Designing a minibinder against a stress-response A/B barrel protein

A helical surface of alanines and a proline, interspersed with charged side chains, poses an awkward chemical problem: a binder must cover small nonpolar groups without stranding nearby charges away from water. Such was the site on this target, a stress-response A/B barrel domain-containing protein from Actinomycetes. Nothing here was measured; every structure and effect was predicted.

The target sequence was: MIFHINRLTPKANLGDEQVEACLDLLREVGETCPAVKSYVVGPHPVEGFAYGAVFVIEDLDGYYEYLNHPAHLRLELEGIGLLARFEAFDLTDSDDPEIKAKIEQVQARHFAEHPEIAALVAQAASFTRPGGEG

The starting 86-residue minibinder was: SLKEMKKILEELEETLEKIKEELINAKSAKDVDEKLFEEAEKLYKKAKKESEELGDEVSDDLYERYKTARTTLKGYEATYYMFFKN

The two are predicted to dock like this:
């Protein structure tokens, strides 16, 4: 299992409806992507972030399907510019010593196939770690 | 000339396809040839210069090809930076 975790804070100038629409982009991924087995989207009142999401994904093939799902592409294209802060990371119960590198290779492949999204991420100047994406 | 801009864009697009293939298959920075990025940047600068000199002579279709190549190069550079340079 791969637990894909997002932590985010919307830009301060957004109203409540715009913030809720941003969270609905995350919920649509969870509702429509078959590779997502379960999801949570909600408040994340930990220092530095306002909201969080968890997407439960079975394996690397499912992770690649999740990244390239139309709802996820829309989340990236419409959502990245709305964020003041964003962090993504993965938890896994895999004992594969190469699992981190394999996850990063799937992410790099996703951005190489969607260079317009990679360019948006770079312009946002908000990426906090390699391999983070929305 | 328009012929020169089209030629430059074809070469740039070919170089970008090579970069894409390396990024998709790379396991580490050493699997990605930085000289391909250097070549793509040179071709991009030449295409930009031709586009600026030709102005309105550049068709909408040719200008869209140029803009797509520009965005694609920036996206590949960002991907390389995010996953292989740091």
């Amino acid at each position: 299992m791969i637990f894909h975790i997002n932590r985010l804070t919307p830009k301060a100038n957004l109203g409540d409806e715009q913030v809720e629409a941003c969270l609905d982009l995350l919920r649509e991924v969870g509702e429509t992507c078959p590779a997502v087995k379960s999801y949570v989207v909600g408040p994340h009142p930990v220092e530095g972030f306002a909201y969080g999401a968890v997407f439960v994904i079975e394996d690397l093939d499912g992770y690649y399907e999740y990244l390239n799902h139309p709802a996820h592409l829309r989340l990236e294209l419409e959502g990245i510019g709305l964020l003041a802060r964003f962090e993504a990371f993965d938890l896994t119960d895999s004992d594969d010593p190469e699992i981190k590198a394999k996850i990063e290779q799937v992410q790099a492949r996703h951005f190489a196939e969607h260079p317009e999204i990679a360019a948006l991420v770079a312009q946002a100047a908000s990426f906090t770690r390699p391999g983070g994406e929305g | 000339s328009l012929k020169e801009m089209k030629k430059i864009l074809e070469e740039l697009e070919e170089t970008l396809e090579k970069i894409k293939e390396e990024l998709i298959n790379a396991k580490s920075a050493k699997d990605v040839d930085e000289k391909l990025f250097e070549e793509a940047e040179k071709l991009y600068k030449k295409a930009k210069k031709e586009s600026e000199e030709l102005g309105d002579e550049v068709s909408d279709d040719l200008y869209e090809r140029y803009k797509t190549a520009r965005t694609t190069l920036k996206g590949y550079e960002a991907t390389y930076y995010m996953f292989f340079k740091n």

In the starting model, the binder's first helix laid K20, L23 and I24 against target E113, A112 and R109, respectively. Its third helix ran from T71 and T72, near target E116 and P115, to F83 and F84, near target A108. Each round mutated the best design so far, called the parent sequence, and was compared with it. Mutated positions always belong to the binder.

Round 1 changed F to V at position 83, and under this variant interaction with the target was predicted to be disfavoured. The phenylalanine had rested against target Q107, A108 and F111, whereas the variant could not be docked with confidence. Valine probably lacked the reach and flat face to cover that patch.

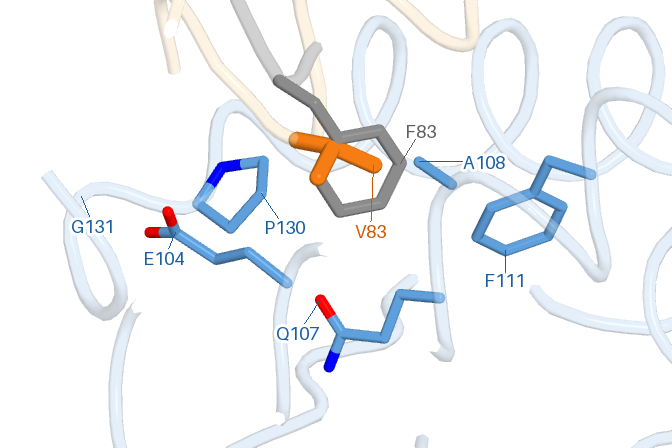
F to V at position 83 near target Q107, A108 and F111, with the old side chain gray, the new one orange and target residues blue. Dashes in these pictures mark polar contacts in a single prediction; the text follows the consensus of the predictions, so the two can differ.

Round 2 changed K to M at position 20 and T to R at position 79. Here the mutations sharply lowered predicted binding. K20 had lain against target E113, and T79 against target A108 and F111; afterwards no reliable arrangement emerged. Removing a positive charge beside a glutamate or forcing a large charged group onto a nonpolar patch could each have been responsible.

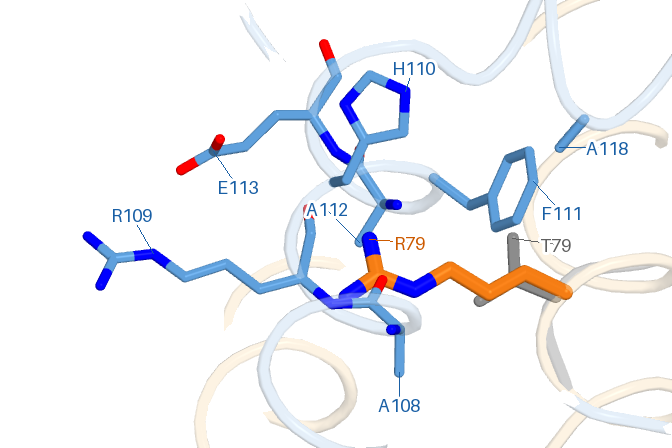
T to R at position 79, overlaid on the parent's pose near target A108, F111 and A112.

In round 3, K to N at position 27 with F to L at position 83 made computed binding much weaker. K27, in a loop, had only grazed target Q105, while F83 had substantial contact. The variant's placement was uncertain, but round 1 made loss of the ring the likelier cause.

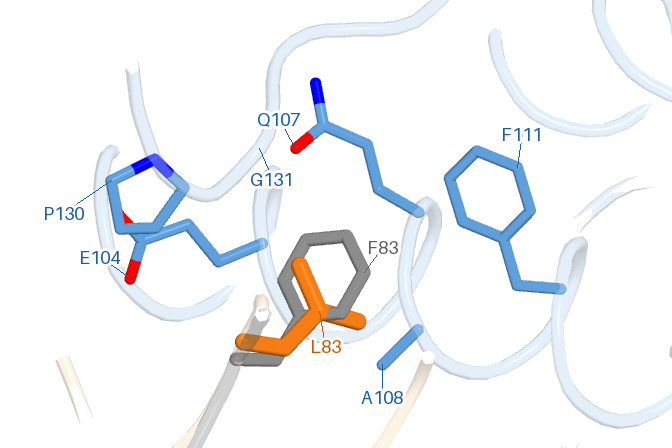
F to L at position 83, overlaid on the parent's pose near target Q107, A108 and F111.

Round 4 paired K to A at position 27 with F to L at position 83. Modelled engagement of the target waned steeply, again without a dependable docking. A similar result with a different loop residue suggested that leucine, though hydrophobic, could not replace phenylalanine against target F111.

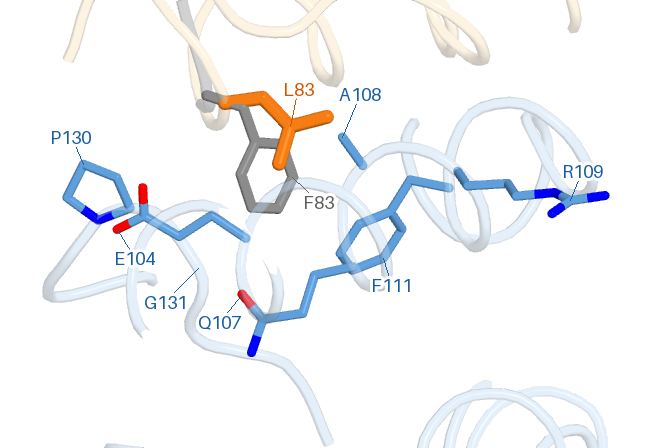
F to L at position 83, overlaid on the parent's pose beside target E104, A108 and F111.

Round 5 changed F to H at position 84, and interaction was predicted to be strongly disfavoured. F84, near the end of the third helix, had covered target A108. The variant had no convincing placement, perhaps because a smaller, polar ring was a poor partner for alanine's methyl group.

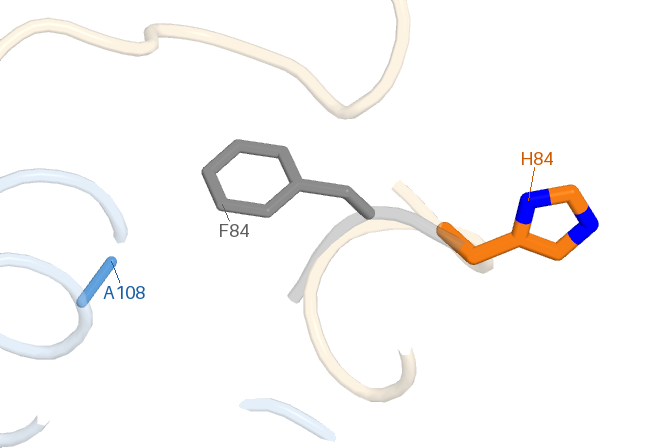
F to H at position 84, overlaid on the parent's pose near target A108.

In round 6, I to M at position 24 and G to L at position 75 greatly lowered predicted binding. I24 had leaned on target R109, and G75 had lain just within reach of target P115, A118 and A119. With no trustworthy complex, the cause stayed open, although a glycine so near the target may have left no room for leucine.

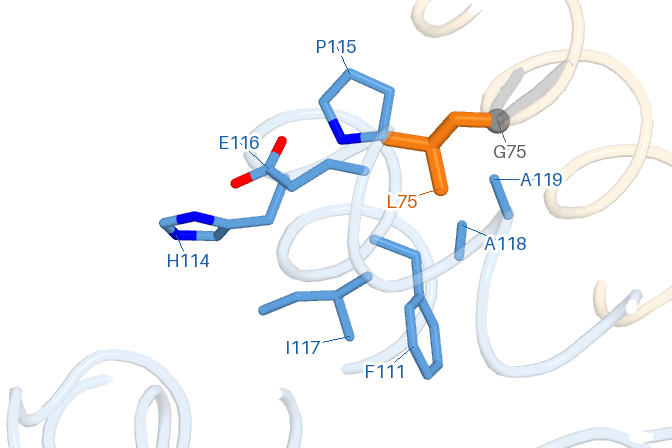
G to L at position 75, overlaid on the parent's pose near target P115, A118 and A119.

In round 7, Y to F at position 44 and K to F at position 74 made predicted binding stronger. Position 44, in the second helix, went from no persistent contact to brushing target R129 and E133. K74 had merely skimmed target A119, but F74 settled against A119, A122, Q123, F127 and R129. Binder I24 also gained target E113 and T79 gained A112, while A78 lost A118 and M82 lost F111. A ring covering exposed alanines was a plausible explanation, though neither mutation was tried alone. Both entered the parent sequence.

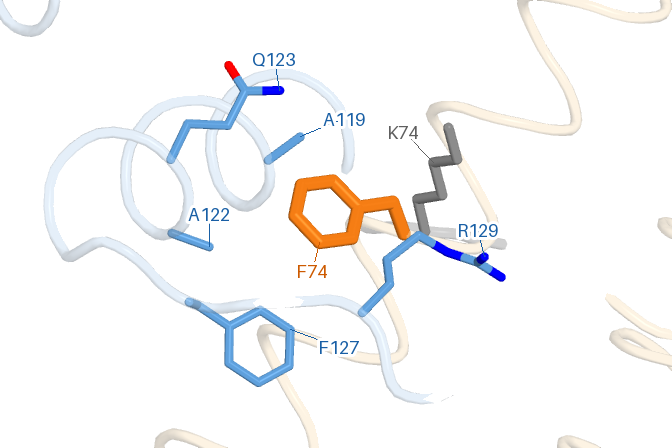
K to F at position 74 near target A119, A122, Q123, F127 and R129.

Round 8 changed F to E at position 74 and G to F at position 75. Computed engagement fell away sharply, and the binder could not be placed reliably. The pair put a charge where the ring had covered target A119 and A122, and bulk close to target P115 and A118. Either could have disturbed the fit.

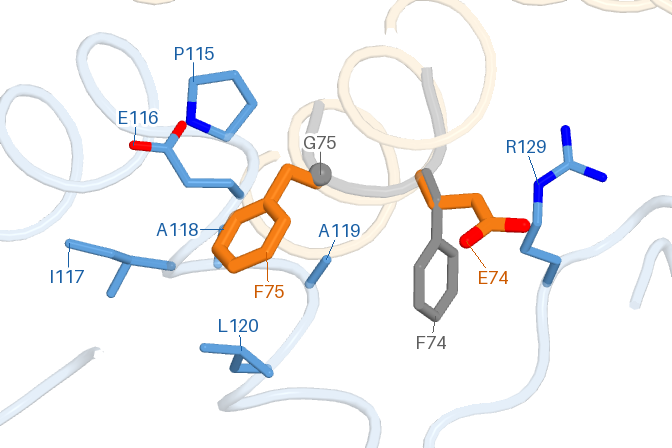
G to F at position 75 and F to E at position 74, overlaid on the parent's pose near target P115, A118, A119 and R129.

Round 9 combined F to W at position 44 with E to Y at position 77, and the predicted interaction was disfavoured. E77 had formed a salt bridge, a pairing of opposite charges, with target R129. Neither new ring held a lasting contact, and binder F74 lost target Q123, although M82 regained F111. The missing charge pair may have contributed, but the tryptophan could not be ruled out.

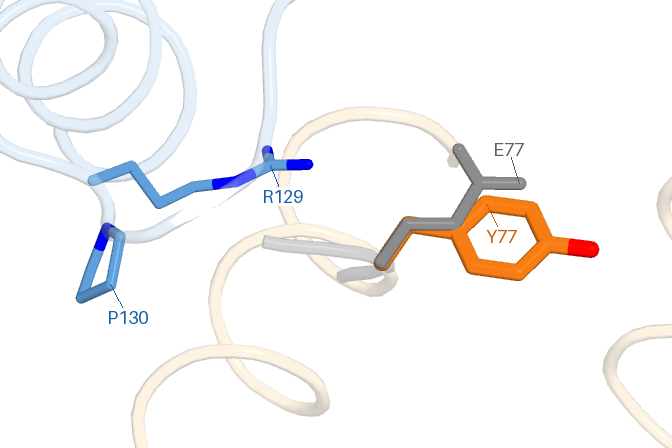
E to Y at position 77 near target R129 and P130.

In round 10, R to Y at position 70 and G to D at position 75 lowered modelled binding severely. R70 had only skirted target G134, and the variant found no dependable position. Every replacement of G75 had now accompanied a large loss, consistent with crowding, though always alongside another mutation.

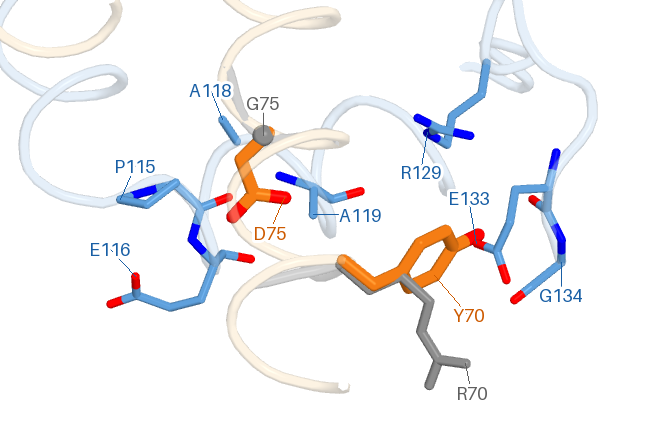
G to D at position 75 and R to Y at position 70, overlaid on the parent's pose near target P115, A119 and G134.

In round 11, E to Y at position 41 with F to W at position 74 made predicted binding about the same. E41 lost its salt bridge to target R129, and W74 held none of F74's contacts steadily, while binder M82 regained target F111. The contacts did not explain this tolerance, which cautioned against crediting round 7 solely to F74's packing. The parent sequence was kept.

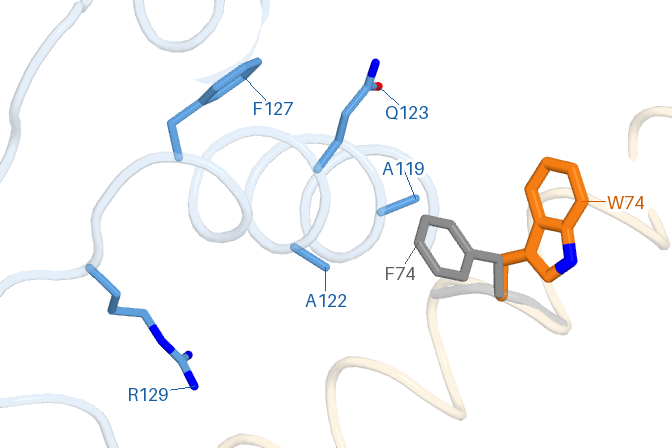
F to W at position 74 near target A119, A122, Q123, F127 and R129.

Round 12 changed I to Y at position 24, and modelled engagement waned greatly. Isoleucine had fitted against target R109 and E113, whose side chains have nonpolar stems beneath their charged tips. The variant's docking was unresolved, possibly because the long, rigid tyrosine did not fit that space.

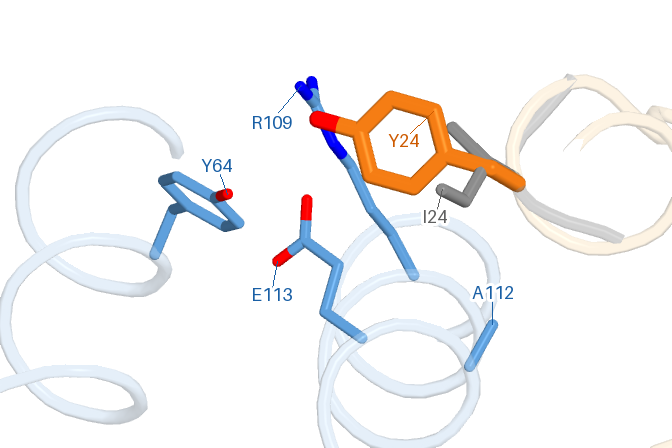
I to Y at position 24, overlaid on the parent's pose near target R109, A112 and E113.

Under round 13's mutation, K to A at position 48, the predicted interaction was essentially unaffected. This second-helix lysine had made only glancing contact with target E133, and alanine made none that lasted. Opposite charges at an exposed edge often contribute little because water screens them.

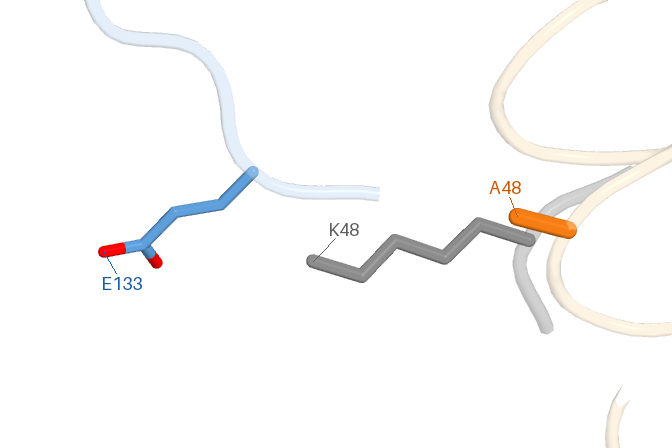
K to A at position 48 near target E133.

In round 14, K to Q at position 48 and L to H at position 73 kept computed binding roughly steady. Their faint contacts with target E133 and R129, respectively, disappeared, and binder M82 picked up target P130. Both positions appeared peripheral.

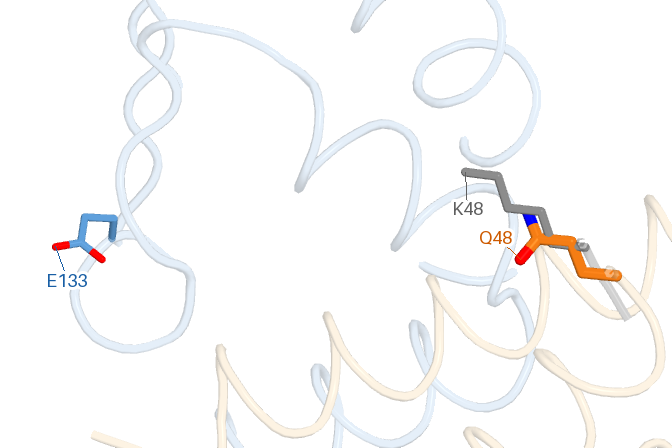
K to Q at position 48 near target E133.

In round 15, E to D at position 41 made predicted binding little different. The shorter acid preserved the salt bridge with target R129, although round 11 had suggested that this bridge was dispensable.

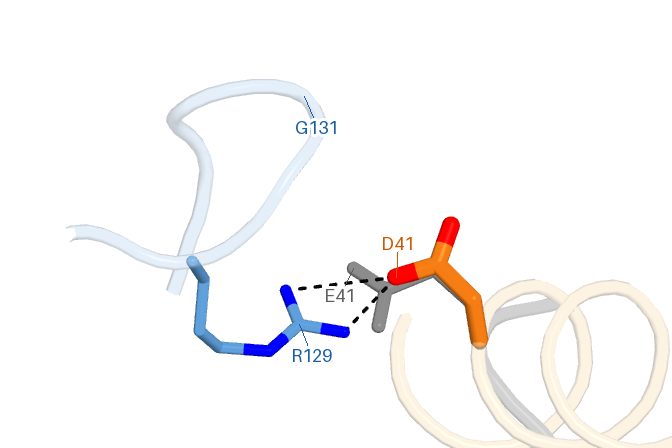
E to D at position 41 near target R129 and G131.

Round 16 changed K to Q at position 27 and F to M at position 83, and predicted engagement waned markedly. Q27 still grazed target Q105, and M83 touched target E104, Q107, A108 and F111, just as F83 did in the parent sequence. Binder M82 gained target A122, while T79 lost A112. These shifts hardly explained so large a drop; flexible methionine may have met the same neighbours less snugly than a ring.

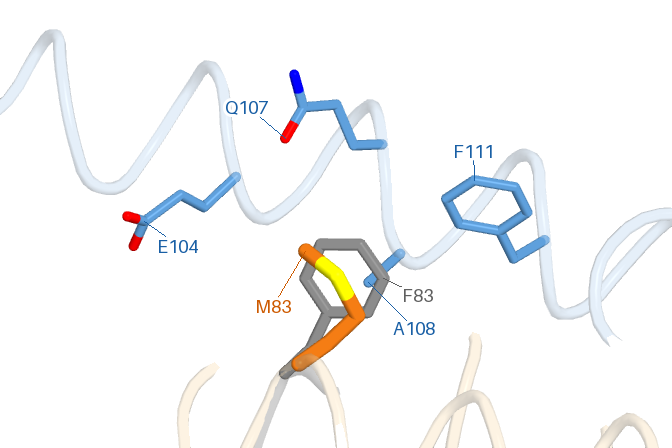
F to M at position 83 near target E104, Q107, A108 and F111.

Round 17 changed K to F at position 27, leaving the modelled interaction about unaffected. Like lysine, the ring only brushed target Q105. Tolerance of so different a residue pointed to position 83 as the probable source of the losses in rounds 3, 4 and 16.

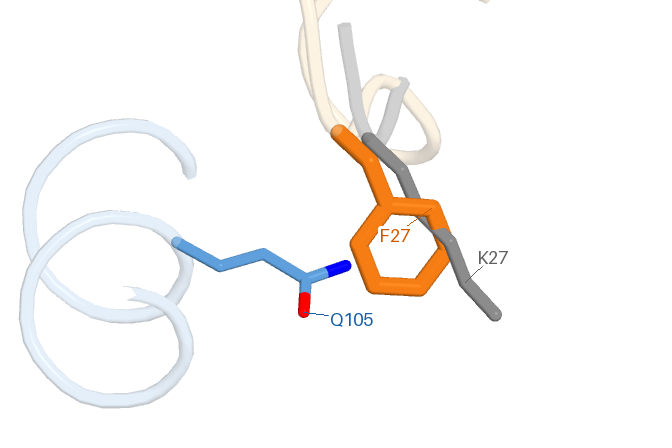
K to F at position 27 near target Q105.

Round 18 changed Y to H at position 76. Here the mutation greatly raised predicted binding. Tyrosine had lain against target A112 and P115; histidine kept only P115, and binder T79 also lost A112. Lost contacts could not explain the gain, though the smaller ring may have sat more comfortably against the proline. H76 joined the parent sequence.

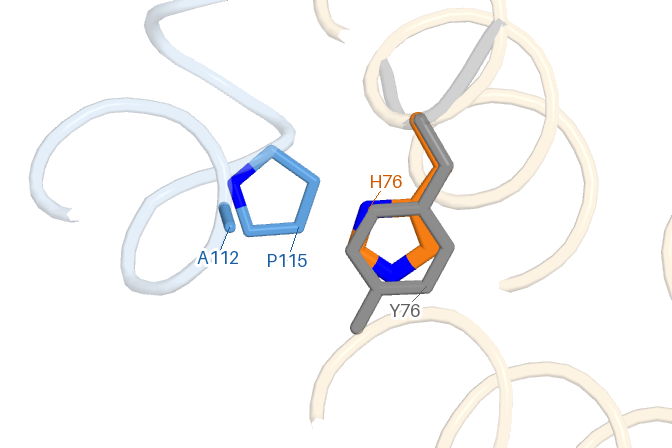
Y to H at position 76 near target A112 and P115.

In round 19, I to V at position 24 and A to R at position 26 made computed binding weaker. Valine retained target R109 but lost E113, arginine gave up the loop alanine's light touch on target Q105, and binder T79 regained target A112. Valine may have been too short, though its effect was not isolated. The parent sequence was kept.

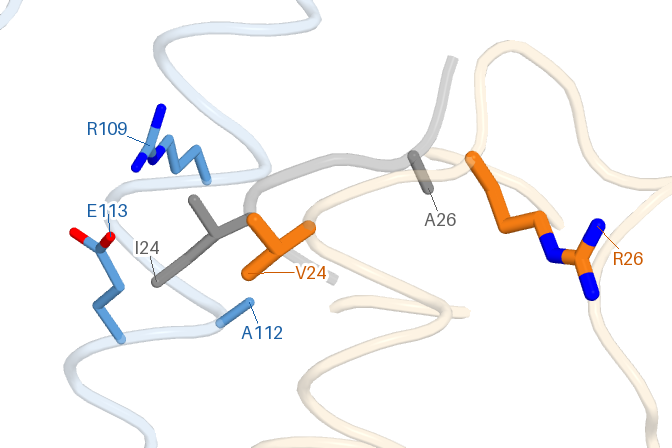
I to V at position 24 and A to R at position 26, with target R109, A112 and E113.

The best design came from round 18, carrying F44, F74 and H76. It had a confidently modelled interface and was predicted to bind far better than the start.

Its sequence was: SLKEMKKILEELEETLEKIKEELINAKSAKDVDEKLFEEAEKLFKKAKKESEELGDEVSDDLYERYKTARTTLFGHEATYYMFFKN

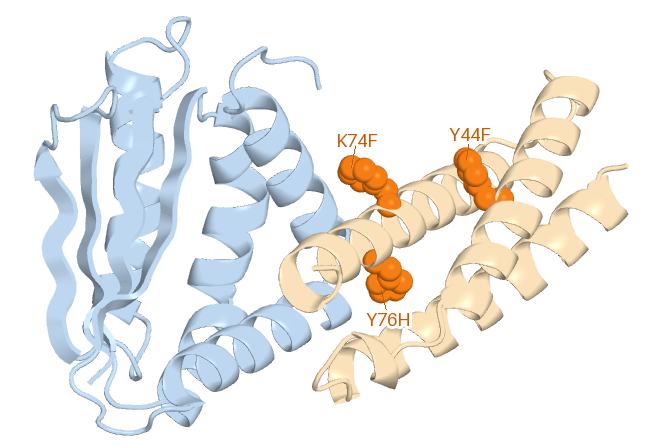
The final complex, with the target pale blue, the binder pale orange and side chains that differ from the start as orange spheres.

The predictions favoured closely fitted side chains along the target's helical surface. The clearest preferences were for phenylalanine at binder position 83 against target A108 and F111, phenylalanine at 84 over A108, and histidine rather than tyrosine at 76 against P115. Position 24 did best with isoleucine against target R109 and E113. Paired mutations gave more tentative support to an aromatic ring at 74, glycine at 75, and keeping K20, E77 and T79. Binder L23, T71, T72 and M82 also lined the interface but went untested, while positions 27, 41, 48 and 73 tolerated change. The predictions argued against nonaromatic replacements at 83, a polar ring at 84, a bulky ring at 24 and, less certainly, added bulk or charge at 75 and 79.